Biochemist: The target is a HutD family protein, with this sequence: MIVPVQLSTLPVTPWKNGAGETREIVCVPSPDAPFLWRASIATLQNDGPFSCFPGVDRVITLLAGQPLRLKGEAIDHALTLWQPWAFAGEWPLRSEGIREPGLDFNIMTQRNRAAAEVRVVDDIQTPGDEGVAWVLQGRWQLGERQCEAQSGIFWHQQTPGELAPLTTDALLLLTTIVRR

The starting design is a 69-residue minibinder: MSEEEERLLELYFIRLQAVIREGFEGQEALDKMRAIAEDFAEENDYDLEPLLEGVEPVYEAYKEIRGLH

Structure prediction before any mutation:
Amino acid sequence: MIVPVQLSTLPVTPWKNGAGETREIVCVPSPDAPFLWRASIATLQNDGPFSCFPGVDRVITLLAGQPLRLKGEAIDHALTLWQPWAFAGEWPLRSEGIREPGLDFNIMTQRNRAAAEVRVVDDIQTPGDEGVAWVLQGRWQLGERQCEAQSGIFWHQQTPGELAPLTTDALLLLTTIVRR
Amino acid sequence: MSEEEERLLELYFIRLQAVIREGFEGQEALDKMRAIAEDFAEENDYDLEPLLEGVEPVYEAYKEIRGLH
């Protein structure tokens, strides 16, 4: 299945702590965990804690807004625009330095069942049969669809085929999933 | 359950979740999800009753997970 995604049409779900909102792109189920892998876009409204996800690997990428800090006991990471950062779902993290609403892109995988690679690319790609492509800049041919910023596709059990830049300034946030 | 059946049911659950991703809520969402269960059962020669029994649990579980970050 290959599904188009647009930021403007994704429904918003508030966080329990009230510090933000989530737009879910896809949640692939697992028989023995809450999910196998999940892709979402969060609106960062205020500083606050992240949820704990035991046994989950995470990758966060800032899509829009000012740089912010992700802090924990032994962790102090500067999250900057379009720089994917990997971390463990067990880490007790909070965000700091949010002055205006921002957007981040989130990939979560069940560590024992799947792995994710998250990259910013500007060239032709031929991904496998599970992933998400999110346009950061310019225009892209994503299989049979043309997409611009704030849109993309997800795919599951079916490769989208070729992902190709259509403009010289094109950048794509590409997530590929591999099952263990 | 077979590996092929598990993969097929993954597609089913993702189709159900799409109703919520499209912005439908409450009874309208549940009715659309039940229509998907009917179509899936016919398309794949599946018993309808087990698929229908799964609709409300999927709706509630999926809404809960979406609120977590």
């Amino acid at each position: 299945m290959i599904v188009p995604v647009q930021l403007s049409t994704l429904p918003v779900t508030p966080w329990k702590n009230g510090a933000g909102e989530t737009r879910e792109i896809v949640c692939v189920p697992s028989p023995d965990a809450p999910f196998l892998w999940r892709a979402s876009i969060a609106t960062l409204q205020n500083d606050g804690p992240f949820s704990c996800f035991p046994g989950v690997d995470r990758v966060i990428t800032l899509l829009a807004g000012q740089p912010l800090r992700l802090k924990g006991e032994a962790i102090d990471h500067a999250l900057t625009l379009w720089q994917p950062w990997a971390f463990a779902g067990e880490w007790p993290l909070r965000s700091e330095g949010i002055r205006e609403p921002g957007l981040d892109f989130n990939i979560m995988t069940q560590r024992n069942r799947a792995a994710a690679e998250v990259r910013v690319v500007d060239d032709i790609q031929t991904p496998g049969d599970e992933g998400v492509a999110w346009v950061l800049q310019g225009r892209w041919q994503l299989g049979e669809r043309q997409c611009e910023a704030q849109s993309g596709i997800f795919w599951h059990q079916q490769t989208p085929g070729e992902l190709a830049p259509l403009t010289t300034d094109a950048l794509l946030l590409l997530t590929t999933i591999v099952r263990r | 359950m077979s590996e092929e059946e598990e993969r097929l049911l993954e597609l089913y659950f993702i189709r159900l979740q799409a109703v919520i991703r499209e912005g439908f809520e409450g009874q309208e969402a549940l009715d659309k999800m039940r229509a998907i269960a009917e179509d899936f059962a016919e398309e794949n020669d599946y018993d309808l009753e087990p698929l229908l029994e799964g609709v409300e649990p999927v709706y509630e579980a999926y809404k809960e997970i979406r609120g977590l970050h």

Where does it sit on the target?

Structural biologist: All the structures and binding outcomes here are computed predictions, and none comes from an assay. The binder lies across strands and loops of the target. Its helix 1 meets target M1, C27, P29, F154, H156, Q157 and R179. Its helix 3 and tail reach target T13, W15, E24, R38, F50 and F53. Each step compares one replacement in the binder with the parent, meaning the best design so far.

Biochemist: Does E10K reduce the binder's affinity for the target?

Structural biologist: Yes, predicted affinity falls sharply. In helix 1, E10 forms a salt bridge with target R179, hydrogen-bonds to H156 and Q157, and rests against P29. The lysine variant cannot be placed reliably on the target. Putting a positive charge beside R179 probably turns attraction into repulsion, and E10 stays.

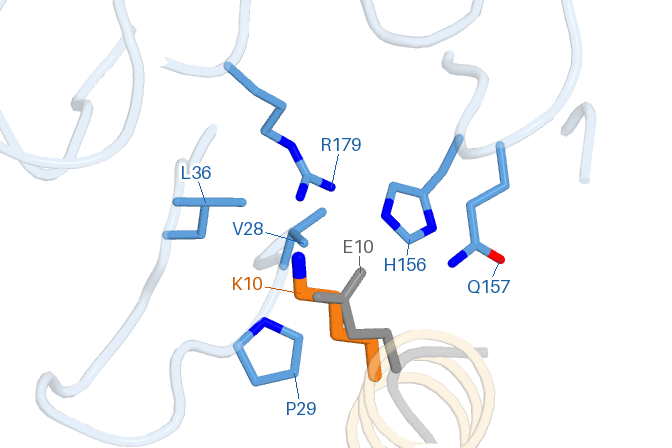
E10K is shown with target V28, P29, L36, H156, Q157 and R179, with the old side chain gray, the new one orange and target residues blue. Only one of the repeated predictions is pictured each time, with dashes for its possible hydrogen bonds; the description keeps to bonds found in a majority of the models.

Biochemist: Does the L68F variant outperform the parent at binding?

Structural biologist: No, they are predicted to perform alike. In the binder's tail, either side chain lies against target F53 while the backbone hydrogen-bonds to R38. Some distant contacts shift, including a new salt bridge from binder E6 to target R113, but the aromatic ring brings no apparent advantage. L68 stays.

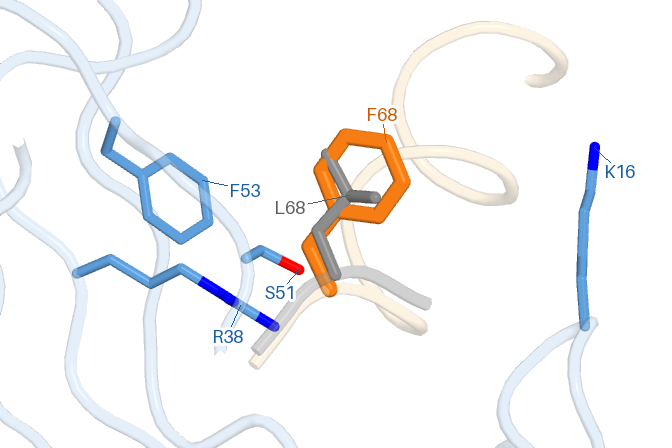
L68F is shown with target K16, R38, S51 and F53.

Biochemist: Is R66E expected to increase affinity?

Structural biologist: No, a decrease is expected. R66, in helix 3, hydrogen-bonds to target T13 and lies along T13 and E24, while its backbone bonds to R38. With glutamate, the binding arrangement becomes uncertain. A shorter, acidic side chain plausibly makes a poor neighbour for E24, and the parent is kept.

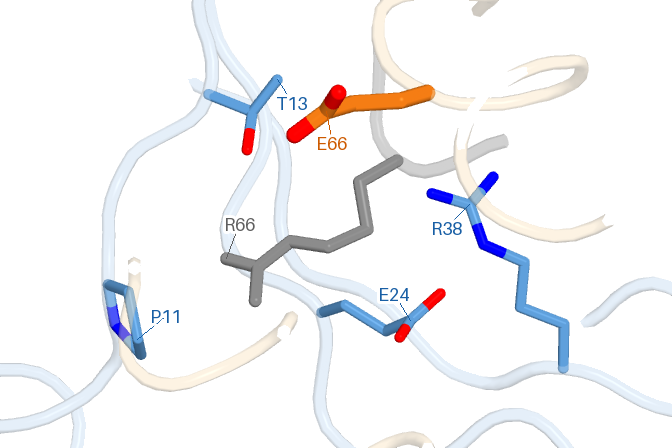
R66E is shown with target P11, T13, E24 and R38.

Biochemist: With I14E, would the binder hold the target more firmly?

Structural biologist: No, about as firmly, by prediction. I14, in helix 1, sits against target M1, F154 and H156. Glutamate instead touches P29 and hydrogen-bonds to H156, while binder E10 loses its own bond to that histidine. These and other gains and losses may cancel out. I14 stays.

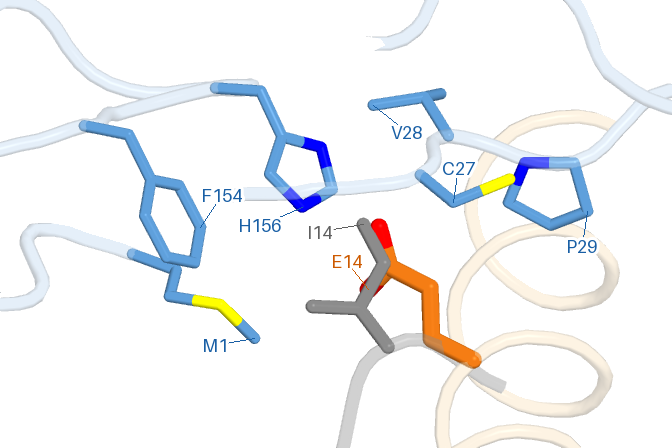
I14E is shown with target M1, C27, V28, P29, F154 and H156.

Biochemist: Does E10G reduce affinity?

Structural biologist: Yes, computed affinity drops a long way, and no dependable bound structure emerges. Glycine has no side chain to reach target R179, H156 or Q157, and it tends to loosen helices. This suggests that losing glutamate is costly even without a charge reversal. E10 is kept.

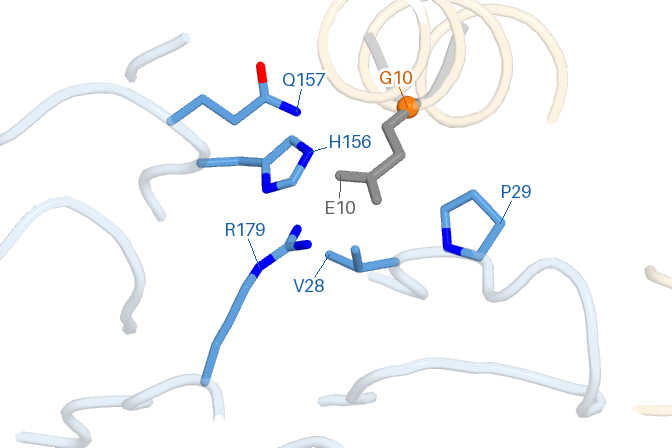
E10G is shown with target V28, P29, H156, Q157 and R179.

Biochemist: Does the R15D variant bind better than the parent?

Structural biologist: No, their predicted binding is similar. R15, in helix 1, only grazes target M1, and aspartate makes no lasting contact. A few contacts elsewhere disappear, including binder I14 with target F154. The position seems peripheral enough to tolerate either charge, and the parent stands.

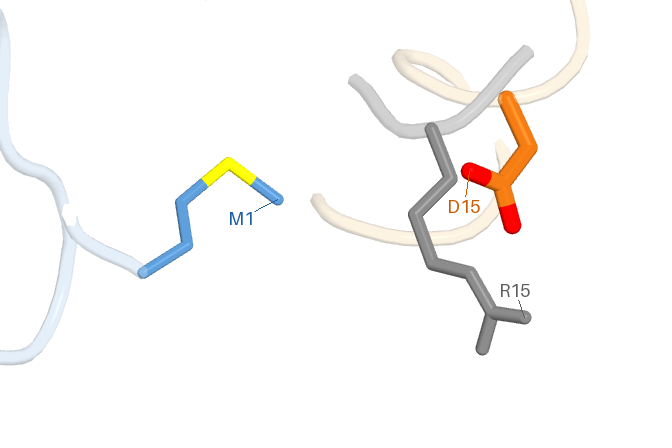
R15D is shown with target M1.

Biochemist: Should we expect G67Y to raise affinity?

Structural biologist: No, it is expected to lower it. G67, at the end of helix 3, just brushes target T13, P14 and W15. The tyrosine variant has no trustworthy placement, so I can only infer that its bulky ring fits poorly beside that loop. It is not carried forward.

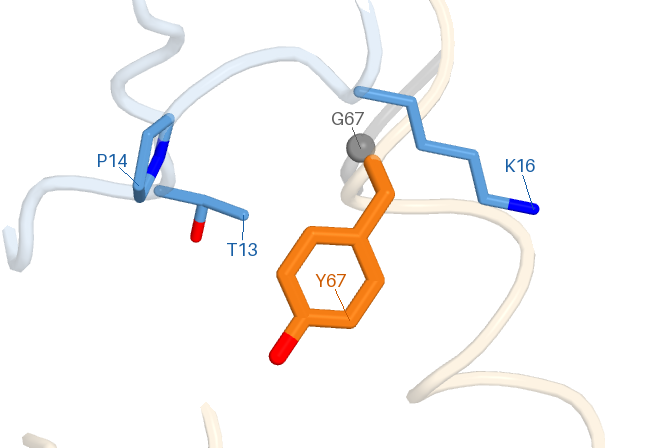
G67Y is shown with target T13, P14 and K16.

Biochemist: Would R21V give a firmer hold?

Structural biologist: No, the modelled hold is about the same. R21, in helix 1, hydrogen-bonds to the backbone of target I25 and touches F154. Valine trades that bond for nonpolar contact with V3, V5 and L10, and keeps F154. Elsewhere, binder Y62 loses its hydrogen bond to target E24. The exchange looks even, and R21 stays.

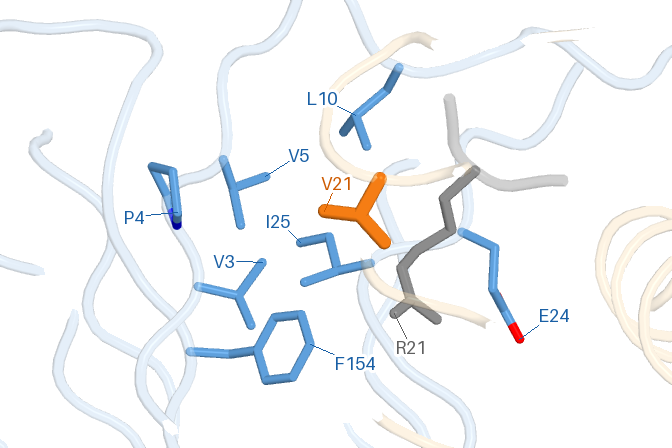
R21V is shown with target V3, V5, L10, E24, I25 and F154.

Biochemist: Does Q17D reduce affinity?

Structural biologist: No, predicted affinity rises greatly, and this becomes the parent. Q17, in helix 1, touches target C27 and hydrogen-bonds to its backbone, whereas the shorter aspartate only skims E24, V26 and C27. Elsewhere, binder R21 gains contact with target L10, binder I65 meets target F35, and binder R66 gains a backbone hydrogen bond to target T22. Binder Y62 lets go of target E24. The binder may be settling differently, but the aspartate's own contacts don't explain the gain.

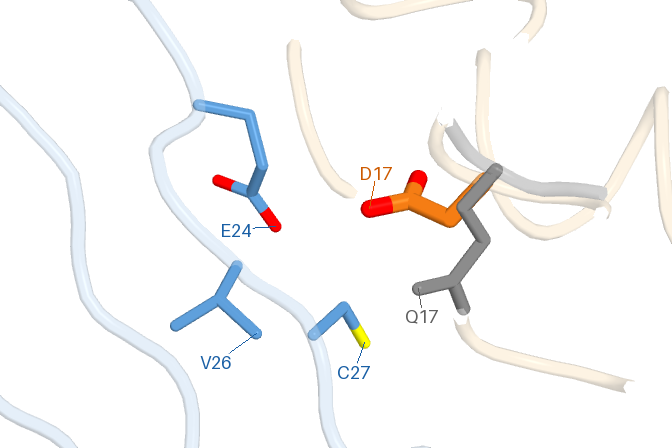
Q17D is shown with target E24, V26 and C27.

Biochemist: Does the G67Q variant outperform this new parent?

Structural biologist: No, they are computed to bind alike. Glycine lightly touches the target loop from T13 to K16. Glutamine lies against K16, and their backbones form a hydrogen bond. The flexible side chain seems to be accommodated, but without a clear benefit, so G67 stays.

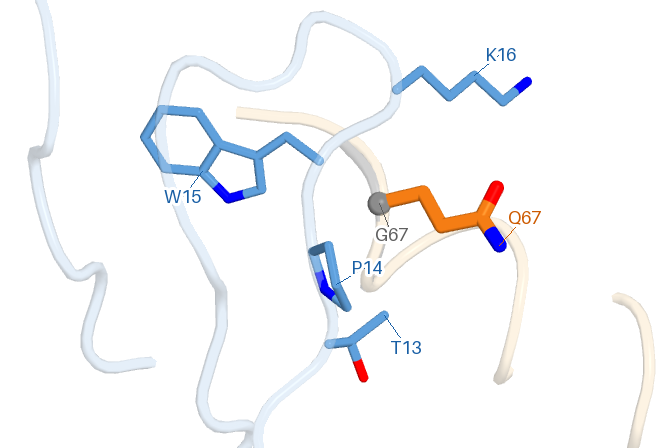
G67Q is shown with target T13, P14, W15 and K16.

Biochemist: Is R21I expected to increase affinity?

Structural biologist: Yes, an increase is expected, and I21 joins D17 in the parent. Arginine touches target L10 and F154 and bonds to the I25 backbone, while isoleucine simply rests against E24. Those contacts don't account for the improvement. A compact nonpolar residue may suit this spot, but the neutral result for valine comes from a different parent, so we can't separate side-chain size from the influence of D17.

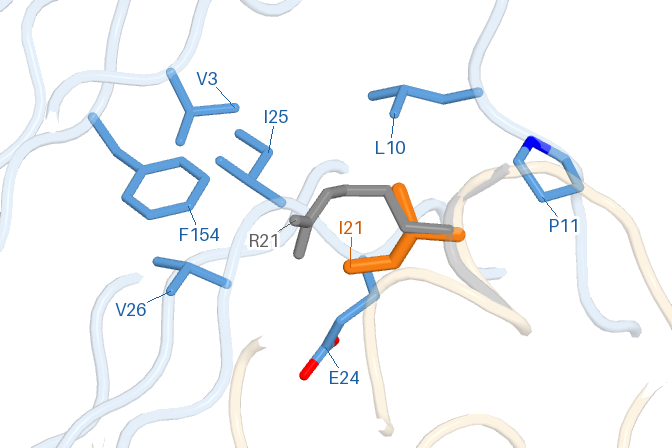
R21I is shown with target V3, L10, E24, I25, V26 and F154.

Biochemist: Would the binder grip more tightly with F13I?

Structural biologist: No, far less tightly, according to the prediction. F13, in helix 1, lies against target P29, and with isoleucine the binder has no well-defined position. Aromatic rings stack favorably on proline, and a branched aliphatic side chain probably cannot replace that flat face. F13 is retained.

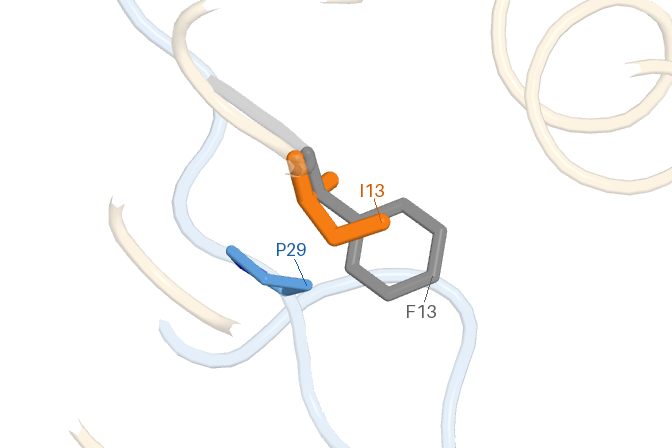
F13I is shown with target P29.

Biochemist: Does K63H lower affinity?

Structural biologist: Yes, modelled affinity falls steeply, so K63 stays. This helix 3 lysine scarcely reaches target T13, and histidine has no persistent target contact. A distant hydrogen bond from binder R7 to target Q157 is lost, but the contacts leave so large a drop unexplained.

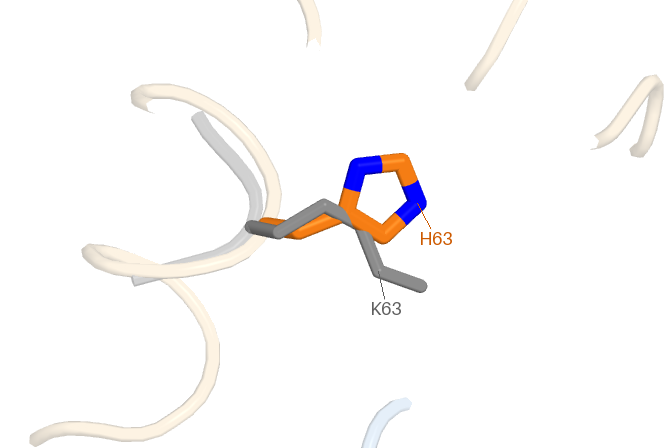
K63H is shown with no target residue close enough to be drawn.

Biochemist: Does G67Q outperform the parent that now carries both D17 and I21?

Structural biologist: Yes, it is predicted to bind better, and it is carried forward. Here G67 already shares a backbone-to-backbone hydrogen bond with target K16. Glutamine keeps it and adds contact along K16, although binder R7 loses a hydrogen bond to target Q157. The two parents given this replacement differ only at position 21, so its benefit appears to depend on I21, perhaps through how the binder is seated.

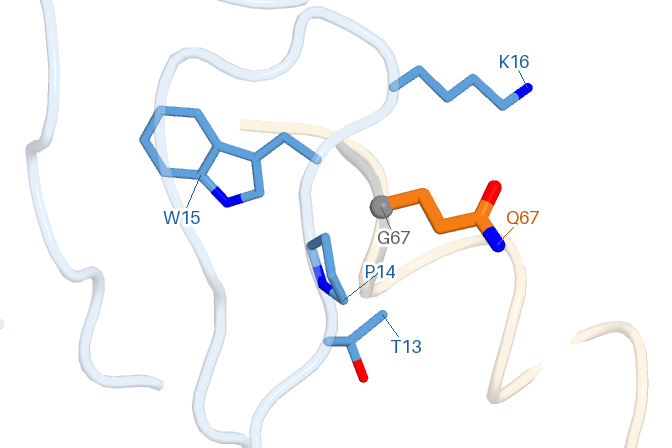
G67Q is shown with target T13, P14, W15 and K16.

Biochemist: Is E10A expected to strengthen binding?

Structural biologist: No, a large weakening is expected, and E10 stays. Alanine still touches target P29 but loses the salt bridge to R179 and the hydrogen bond to H156. Removing an acid from near target E130 evidently doesn't compensate. Since alanine favors helices, the missing carboxylate is the likeliest common cause for the lysine, glycine and alanine results.

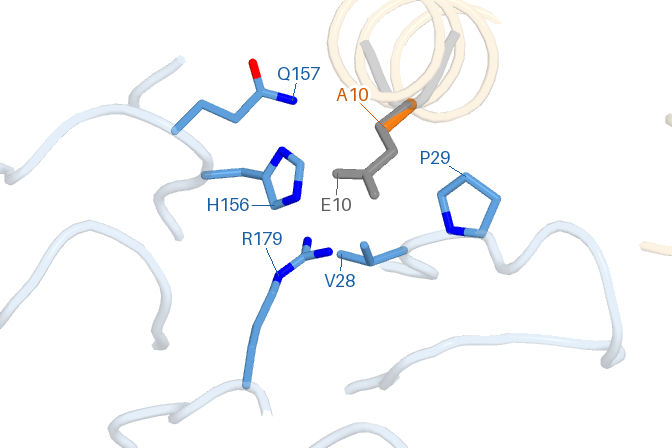
E10A is shown with target V28, P29, H156, Q157 and R179.

Biochemist: With R66A, would the binder hold on more firmly?

Structural biologist: No, its predicted hold is much weaker. Alanine keeps the contact with target T13 and the backbone hydrogen bond to T22, but loses arginine's packing against T22 and E24. Binder I65 also parts from target F35. Together with R66E, this suggests that a long, positive side chain suits the surface around E24. R66 remains.

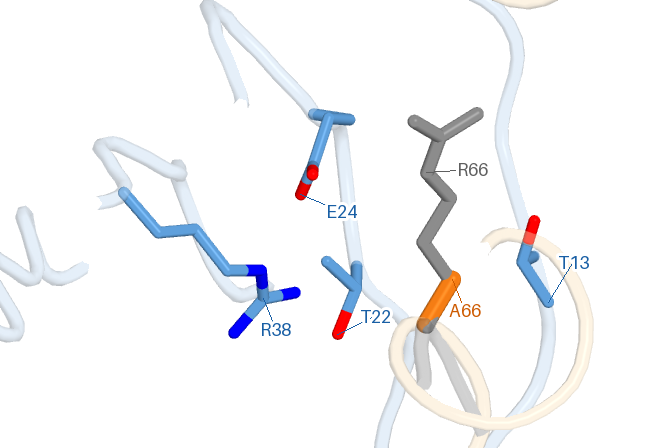
R66A is shown with target T13, T22, E24 and R38.

Biochemist: Does A61N reduce affinity?

Structural biologist: Yes, computed affinity decreases greatly, so A61 stays. This helix 3 alanine has no stable contact with the target. Asparagine touches target P34 and hydrogen-bonds to its backbone, but binder I65 loses target F35. The larger polar side chain may shift the helix, at a cost the new bond cannot repay.

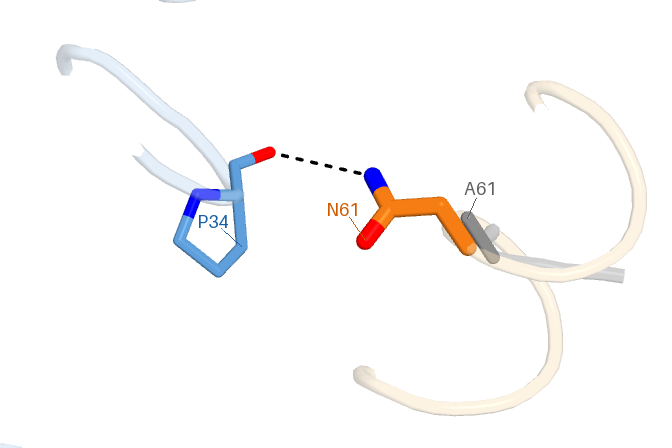
A61N is shown with target P34.

Biochemist: Which design comes out best overall?

Structural biologist: The one carrying Q17D, R21I and G67Q. It is predicted to bind far better than the start, with a confidently modelled interface. Its sequence is: MSEEEERLLELYFIRLDAVIIEGFEGQEALDKMRAIAEDFAEENDYDLEPLLEGVEPVYEAYKEIRQLH

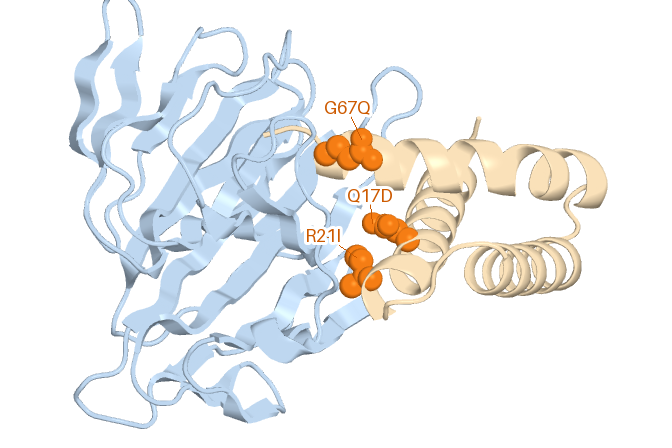
The whole final complex is shown with the target pale blue, the binder pale orange and the side chains from Q17D, R21I and G67Q as orange spheres.

Biochemist: So what does this target want from a binder?

Structural biologist: On binder helix 1, the predictions favor glutamate at 10 to engage target R179 and H156, and an aromatic ring at 13 against target P29. They strongly prefer aspartate to glutamine at 17, for unclear reasons, and alongside it isoleucine to arginine at 21.

On binder helix 3, they favor a long, positive arginine at 66 across target T13, T22 and E24, and glutamine at 67 beside target K16 once I21 is present. Nonpolar contact between binder I65 and target F35 also seems worth preserving, although no replacement tests it directly. Binder positions 14, 15 and 68 tolerate the replacements tried.

The predictions disfavor removing the acid at 10 or the ring at 13, and putting a small or acidic residue at 66, tyrosine at 67, asparagine at 61 or histidine at 63. Alanine at 61 and lysine at 63 are preferred despite hardly meeting the target, so a residue with little contact is not necessarily free to change.